Substitutions in a minibinder against a Bifidobacterium integrase core domain protein

The target was an integrase core domain protein from Bifidobacterium.

Target sequence: MERKFKASAPNRLHVADITYVRTADGRFDHTAFVTDAFARRIVGWACAAGMGAEEPPLQASERAIAWAAAHGGTDGLVHHSDHGVRHTGTVHATRVMEYGILPSTGTVGDSYDNAMAESVNGAYKTELVWRRKPFQDLRDLELATFRWVLWWNSKRLHRSLGHRTPQAVETEYYTNQAAQAASL

Starting binder sequence: DDDDLDEVVDELVERLAEDPRGALPYLSAAFNDPDAQRELAALVRRLRRRESTPGEFVDQALDLMRRAERRPGSFSPLGAELADRLIRRFRR

Predicted complex (target, then binder):
């Protein structure tokens, strides 16, 4: 296992990625994920058909930012995006900075990419997309993705988390933080 | 299909009952409107700070969904179906 960034707490590093999903009619839909590196929770996601008015990466990032804001704030949060987001990078990076969040791309991203690339997009493809018939349309994709994200966060056991779910890891973290504060 | 959607709704309701603070990724996925997403985040923060009860949170989140239904384009197609099912589920 090569050395990788490891977040010490929730909402210190978010990793954004995009993947393409072929639909039954031969066109491509897009799924974007934003994952919190600490617990590997998917904290934002979006699906969209083709070249719609809104970008799945931007929607997923805004949802992830809302998550962080609801769970202690965004101070010091790094939002890393990989190669797929670079096409819209100026608009996306500008929006992220408007929330006071540190965008990260490029060379620093190689290390972040290695930390997340094998866990989310790969699992999405091998566990959902490639294990069924092609999706009929965007609604079919969204519904299946919604179910998969629910399962990923609340029921999927992750080897990298000591065979715990993302939800369990986060609950444990916040419980320990509360206990430590009380003992001081 | 409708059976799969009902299963998602049932699972979502169950996750909300277990951990309302963790509901944001699931509920925010329904909205295309950033203002609605920010309102939802504020509702979650109030719940975390014990400034609202779980029952108040559900009522306020449903009110947000009803207001969003009046604005075209506020939901994805799936999001509109989810909001409709959640509103019906909690009105009874």
């Amino acid at each position: 296992m090569e050395r990788k960034f490891k977040a010490s707490a929730p909402n210190r590093l978010h990793v954004a990625d995009i993947t393409y999903v072929r639909t039954a009619d031969g066109r491509f839909d897009h799924t974007a994920f934003v994952t919190d590196a600490f617990a590997r929770r998917i904290v934002g996601w979006a699906c969209a058909a083709g070249m719609g008015a809104e970008e799945p990466p931007l929607q997923a990032s805004e949802r992830a930012i809302a998550w962080a804001a609801a769970h202690g704030g965004t101070d010091g949060l790094v939002h890393h995006s990989d190669h797929g987001v670079r096409h819209t990078g100026t608009v996306h990076a500008t929006r992220v900075m408007e929330y006071g969040i540190l965008p990260s791309t490029g060379t620093v991203g190689d290390s972040y990419d290695n930390a997340m690339a094998e866990s989310v997009n790969g699992a999405y493809k091998t566990e959902l997309v490639w294990r069924r018939k092609p999706f009929q349309d965007l609604r079919d994709l969204e519904l299946a993705t919604f179910r998969w994200v629910l399962w990923w966060n609340s029921k999927r056991l992750h080897r990298s988390l000591g065979h715990r779910t993302p939800q369990a890891v986060e609950t444990e973290y916040y419980t320990n933080q509360a206990a430590q504060a009380a003992s001081l | 299909d409708d059976d799969d959607l009902d299963e998602v709704v049932d699972e979502l309701v169950e996750r909300l009952a277990e951990d309302p603070r963790g509901a944001l990724p699931y509920l925010s996925a329904a909205f295309n409107d950033p203002d609605a997403q920010r309102e939802l985040a504020a509702l979650v923060r109030r719940l975390r700070r014990r400034e609202s009860t779980p029952g108040e949170f559900v009522d306020q989140a449903l009110d947000l969904m009803r207001r969003a239904e009046r604005r075209p384009g506020s939901f994805s197609p799936l999001g509109a179906e989810l909001a409709d099912r959640l509103i019906r589920r909690f009105r009874r």

All structures and binding outcomes here come from computed models of the binder with its target, and none was measured.

The first design carried P77Q, in the binder's fifth helix, and predicted binding improved. Pro77 had only grazed target Glu142, whereas the longer Gln77 lay against target Arg139. That added contact may explain the gain, although binder Leu24 lost its packing against target Ala66. This design became the running best.

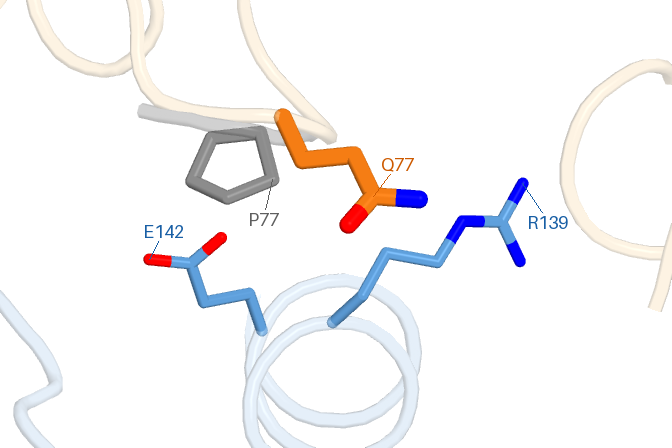
P77Q beside target Arg139 and Glu142, with the old side chain in gray, the new one in orange and target residues in blue. Each close-up shows one of several predicted models, with close polar atoms joined by dashes; only those that persist from model to model count as bonds in the text.

D1N and Q37E together reduced predicted binding, and neither was kept. At the binder's N-terminus, Asn1 removed a like-charge pairing with target Asp140. In the third helix, Glu37 formed a salt bridge with target Arg63, where Gln37 had simply packed. Both changes looked favorable, so they do not explain the result, but binder Pro34 also lost its contact with target Glu62.

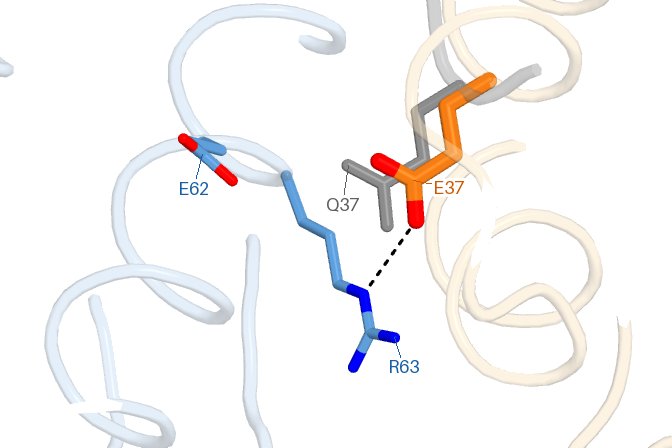
Q37E with target Glu62 and Arg63.

With P34E, in the third helix, predicted binding was reduced. Pro34 had rested against target Glu62. Glu34 packed against and hydrogen bonded to target Tyr99, and binder Asn32 gained a hydrogen bond to target Gln59, but the new carboxylate sat close to that of Glu62. Repulsion, or the loss of proline's rigid ring, may have outweighed the new bonds. Pro34 stayed.

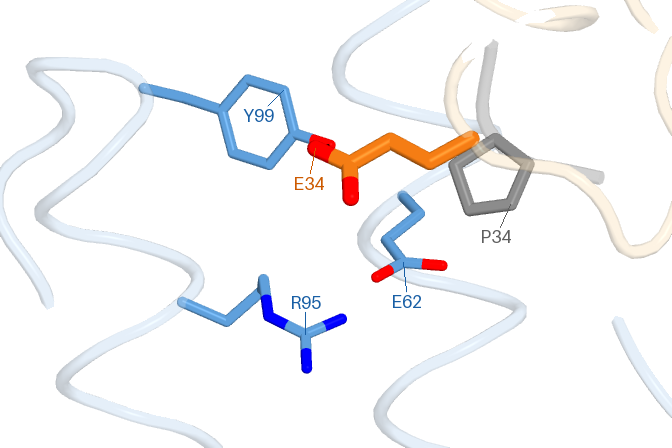
P34E with target Glu62, Arg95 and Tyr99.

The pair E7D and E11Y, both in the first helix, left predicted binding essentially unchanged. The shorter Asp7 preserved the salt bridge to target Arg147, and Tyr11 lay against target Leu150 as Glu11 had. Each new side chain took over its predecessor's role without apparent benefit, and the running best stayed as it was.

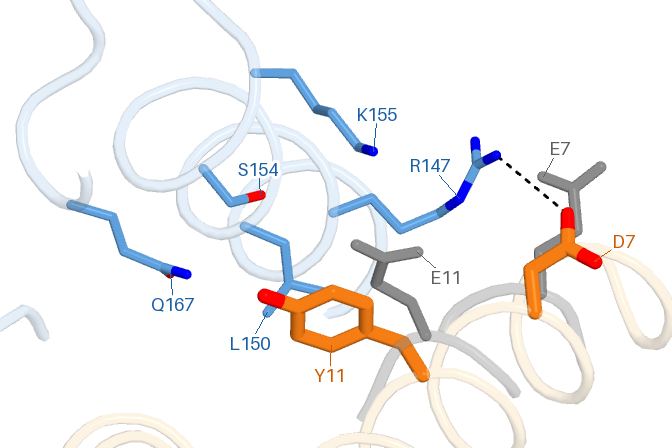
E11Y and E7D with target Arg147, Leu150, Ser154, Lys155 and Gln167.

Predicted binding was greatly reduced by P34K combined with S76E. The model could not place this binder reliably, so no new contacts could be read. Previously, Pro34 had packed against target Glu62, and Ser76, in the loop before the fifth helix, had hydrogen bonded to target Glu142. A glutamate there could repel Glu142, though the two substitutions were not separated. Both were dropped.

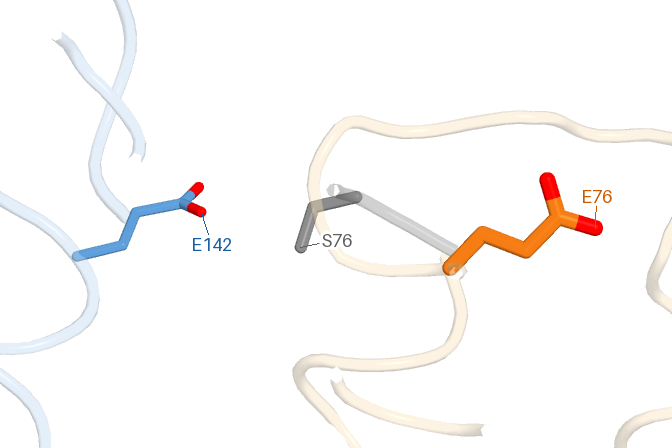
S76E laid onto the earlier design's pose, with target Glu142.

A design with D4E and L78Y also showed a large reduction in predicted binding and was set aside. In the first helix, Glu4 kept the contacts of Asp4 with target Leu143 and Arg147, including the salt bridge, but approached the like charge of target Asp140. In the fifth helix, Leu78 had sat against target Glu142 and Leu143, while Tyr78 met Glu142 and Phe146 instead. Either the repulsion or a poorly fitting aromatic ring could have been responsible.

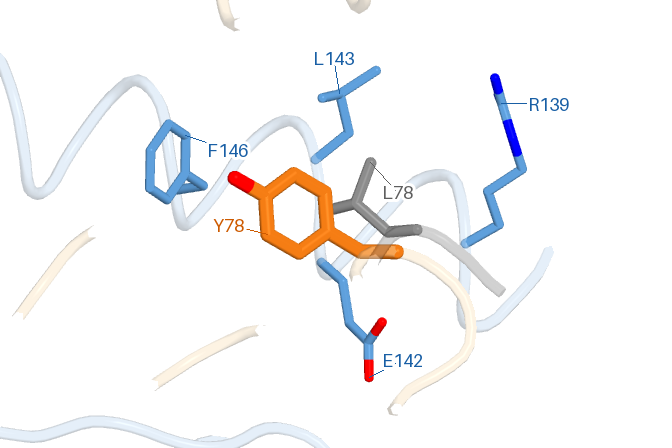
L78Y with target Arg139, Glu142, Leu143 and Phe146.

R21D, S28T and N32T came together, and predicted binding improved. In the second helix, Thr28 retained the backbone hydrogen bond from Ser28 to target Arg63 and added packing against that residue, plausibly through its extra methyl group. Asp21 only brushed target Trp67 and His71, where Arg21 had made a backbone hydrogen bond to His71. In the following loop, Thr32 was as marginal to target Gln59 and Arg63 as Asn32 had been. No single substitution could be credited, and all three entered the running best.

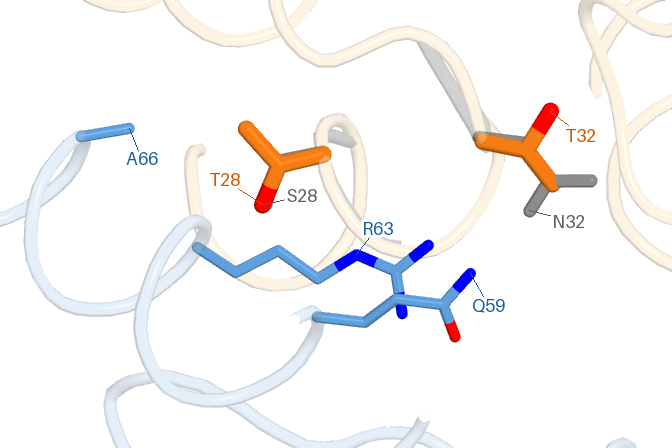
S28T and N32T with target Gln59, Arg63 and Ala66.

On its own, E81Y sharply reduced predicted binding. Glu81, in the fifth helix, had packed against target Arg139 and formed a salt bridge with it, while Tyr81 found no lasting contact. Binder Leu78 gained a backbone hydrogen bond to target Glu142, but binder Asp4, Tyr26 and Gln77 lost packing against target Leu143, Trp45 and Arg139, respectively. The charge pair therefore seemed to help seat the wider interface, and Glu81 was retained.

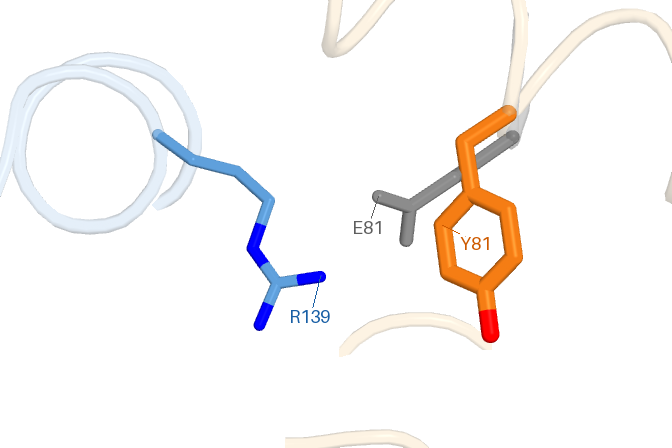
E81Y with target Arg139.

Shortening a third-helix side chain with V44A made no appreciable difference to predicted binding. Val44 had packed against target Ala70, which Ala44 scarcely reached. This small hydrophobic contact apparently contributed little, and the running best kept its valine.

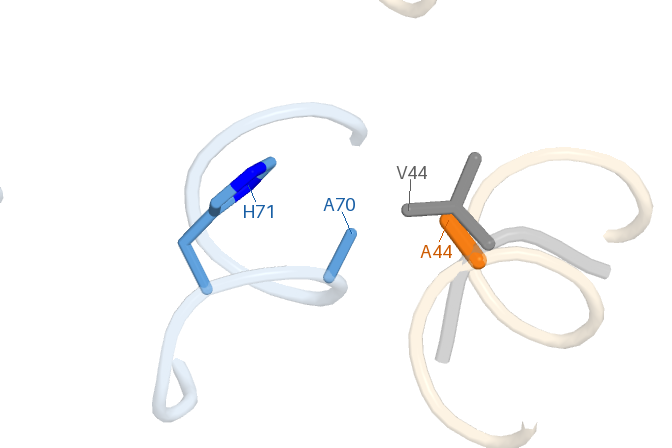
V44A with target Ala70 and His71.

The neighboring charge reversal, R45D, likewise left predicted binding about the same. Arg45 had hydrogen bonded to the backbone of target Ala69, whereas Asp45 made only glancing contact with Ala69 and Ala70. Elsewhere, binder Val8 gained packing against target Leu150. The lost bond was probably dispensable or offset, and the substitution was not adopted.

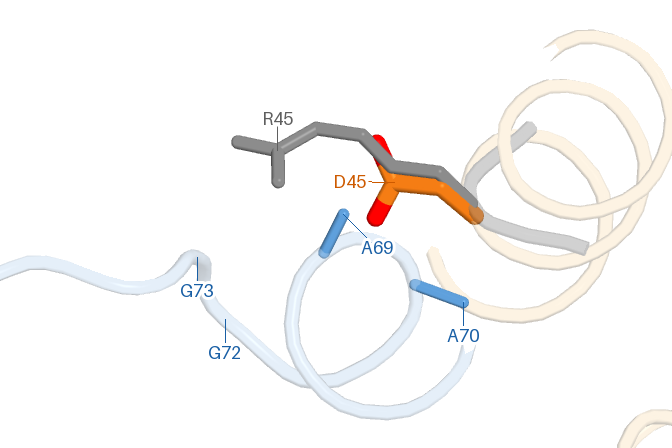
R45D with target Ala69, Ala70, Gly72 and Gly73.

When D4E was paired with R15E in the first helix, predicted binding improved. Glu4 stayed against target Leu143, but gave up the packing and salt bridge with target Arg147 and came near Asp140. Binder Glu11 took up both interactions with Arg147. Glu15 packed against target Leu150, where Arg15 had only skimmed Ser154 and Gln167, and binder Asp19 gained contact with target Gln167. A more acidic helix may suit this surface, which carries Arg147 and Lys155, though neither substitution was tested alone. The design became the running best, and its tolerance of Glu4 pointed to Tyr78 as the likelier cause of the earlier loss.

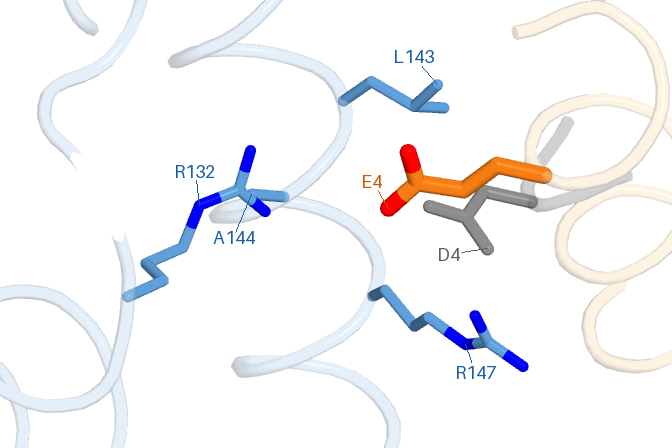
D4E with target Arg132, Leu143, Ala144 and Arg147.

With T28V, D35A and Q77P, predicted binding was largely unchanged. Val28, similar in shape to threonine, still packed against target Arg63 but lacked the backbone hydrogen bond. Position 35, in the third helix, had no persistent target contact as either residue. Restoring Pro77 removed the packing against target Arg139, so the earlier benefit of Gln77 may have depended on context or been offset here. None of the three was carried forward.

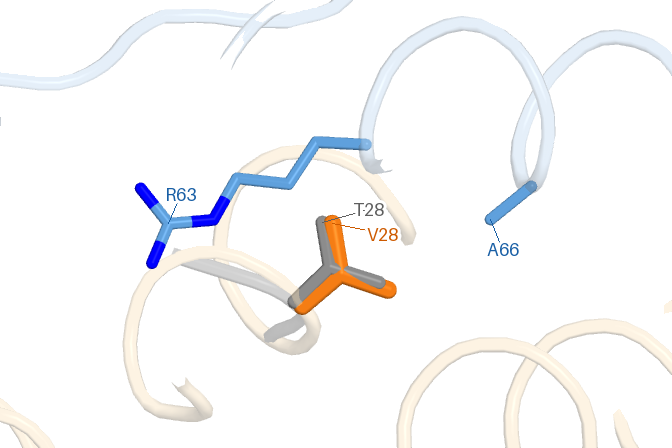
T28V with target Arg63 and Ala66.

The combination of E7R, T28R and Q37E greatly reduced predicted binding and yielded no trustworthy model of the complex. Glu7 had formed a salt bridge with target Arg147, Thr28 had bonded to and packed against target Arg63, and Gln37 had lain at the fringe of target Glu62, Arg63 and Ala66. Each new arginine would face a target arginine, making repulsion a plausible cause, though the separate effects were unknown. The design was discarded.

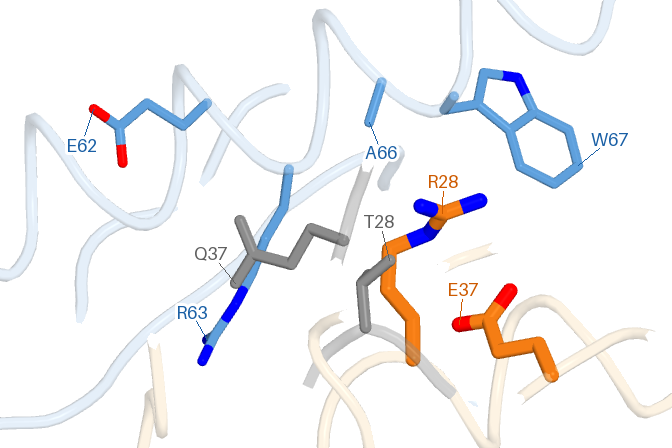
T28R and Q37E with target Glu62, Arg63, Ala66 and Trp67.

D1W, E4D and L78W produced a steep reduction in predicted binding and were not kept. Trp1 packed against target Arg139 and Leu143, where Asp1 had hardly made contact, while the shorter Asp4 drew back from Leu143 and Asp140. Trp78 lay against target Leu143 and Phe146 in place of leucine's Glu142 and Leu143. Binder Leu5 and Leu12 lost their packing against Leu143 and Phe146, respectively. The bulky rings may have pushed the first helix off this hydrophobic patch, consistent with the result for Tyr78.

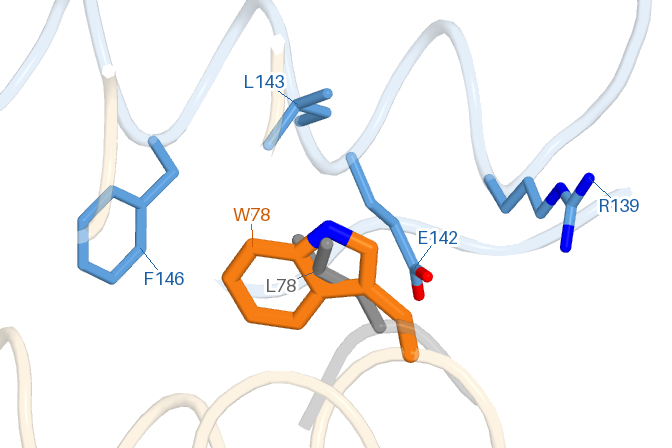
L78W with target Arg139, Glu142, Leu143 and Phe146.

Predicted binding fell sharply with S76H alone, and the binder's placement became too uncertain to interpret. Ser76 made only slight contact with target Glu142 in the running best, so lost contacts do not account for the effect. Since the design containing Glu76 had fared similarly, this loop position may need a small residue, either for space or to start the fifth helix. Ser76 remained.

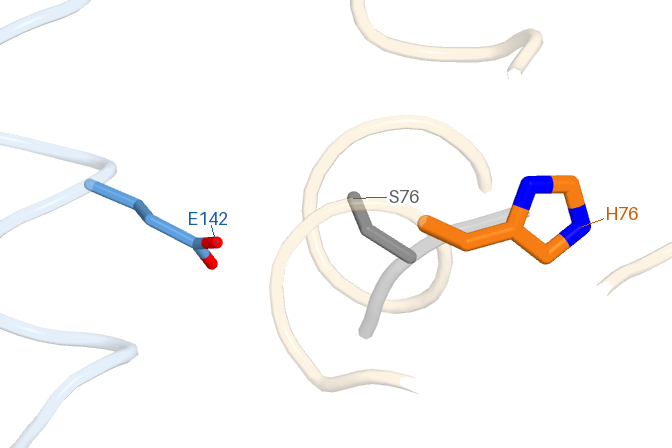
S76H with target Glu142.

After P25V, in the second helix, predicted binding was effectively unchanged. Pro25 had packed against target Val43 and Trp67, and Val25 kept both contacts while also reaching Trp45. Binder Glu4 gained a salt bridge to target Arg132 as well. The hydrophobic site seemed to accept either compact side chain, and the running best kept proline.

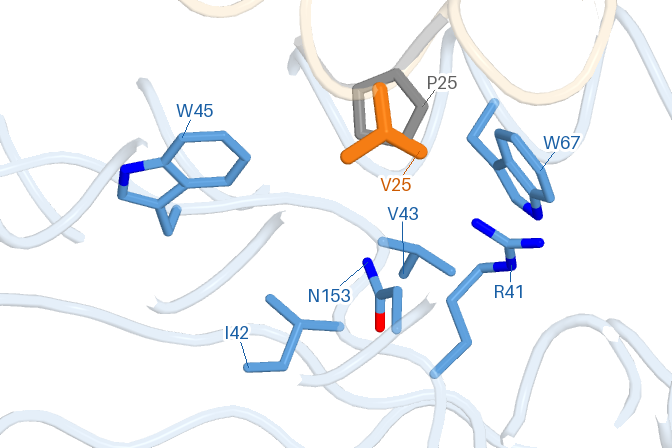
P25V with target Arg41, Ile42, Val43, Trp45, Trp67 and Asn153.

L5T, E7Y and A29T together reduced predicted binding by a wide margin. Thr5 exchanged leucine's packing against target Leu143 for a hydrogen bond to Arg139. Tyr7 lay against target Arg147 without the former salt bridge, and binder Glu11 lost its hold on that arginine too. In the second helix, Thr29 contacted target Trp45 and Arg63, where Ala29 had met Trp45 and Phe146. Binder Glu4 gained a salt bridge to Arg147, and binder Arg48 reached target Tyr174. The lost hydrophobic packing and charge pairs probably outweighed these gains, though no one substitution could be blamed, and all were dropped.

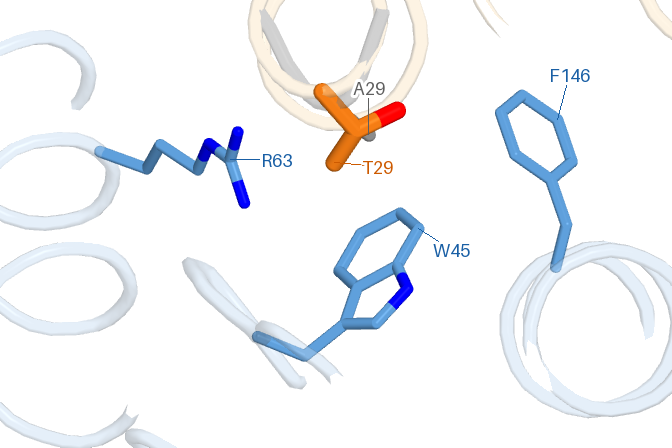
A29T with target Trp45, Arg63 and Phe146.

The best design overall carried D4E, R15E, R21D, S28T, N32T and P77Q. Its predicted binding was greatly improved over the starting binder, and its interface was modeled with confidence.

Final binder sequence: DDDELDEVVDELVEELAEDPDGALPYLTAAFTDPDAQRELAALVRRLRRRESTPGEFVDQALDLMRRAERRPGSFSQLGAELADRLIRRFRR

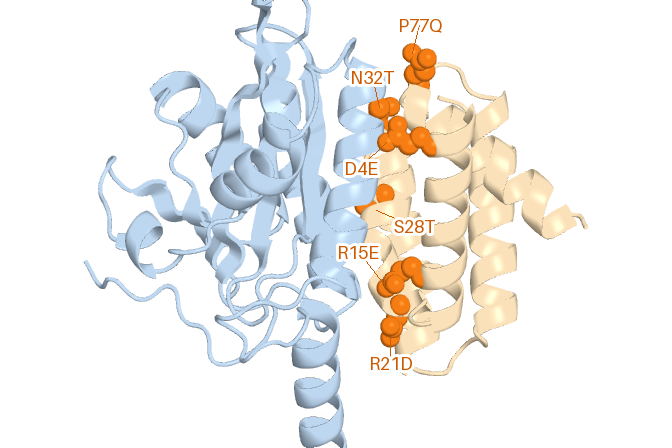
The whole final complex, with the target in pale blue, the binder in pale orange and side chains that differ from the start as orange spheres.

For this target, the predictions favor compact hydrophobic side chains at the center of the interface. Binder Leu5, Val8, Leu12, Leu78 and Leu82 covered the patch around target Leu143 and Phe146. Leu24, Pro25 and Ala29 covered target Val43, Trp45 and Trp67, with valine also accepted at 25. Binder Tyr26, which was never varied, spanned target Trp45, Phe146, Val149 and Leu150 and hydrogen bonded to Asn153.

Around that center, the predictions favor acidic residues facing the target's basic ones, most clearly binder Glu81 opposite Arg139. Binder Glu7 and Glu11 paired with target Arg147, Glu18 with Lys155, and Asp19 with Arg41. The models also support a small serine at binder position 76, proline at 34 and a short branched residue at 28, while 44 and 45 were tolerant of the changes tried. They argue against replacing Ser76 with a larger residue, losing the acid at 81 and placing glutamate at 34 beside target Glu62. On evidence from combined substitutions only, they also disfavor aromatic rings at 78, glutamate at 37 and arginines facing target Arg63 or Arg147.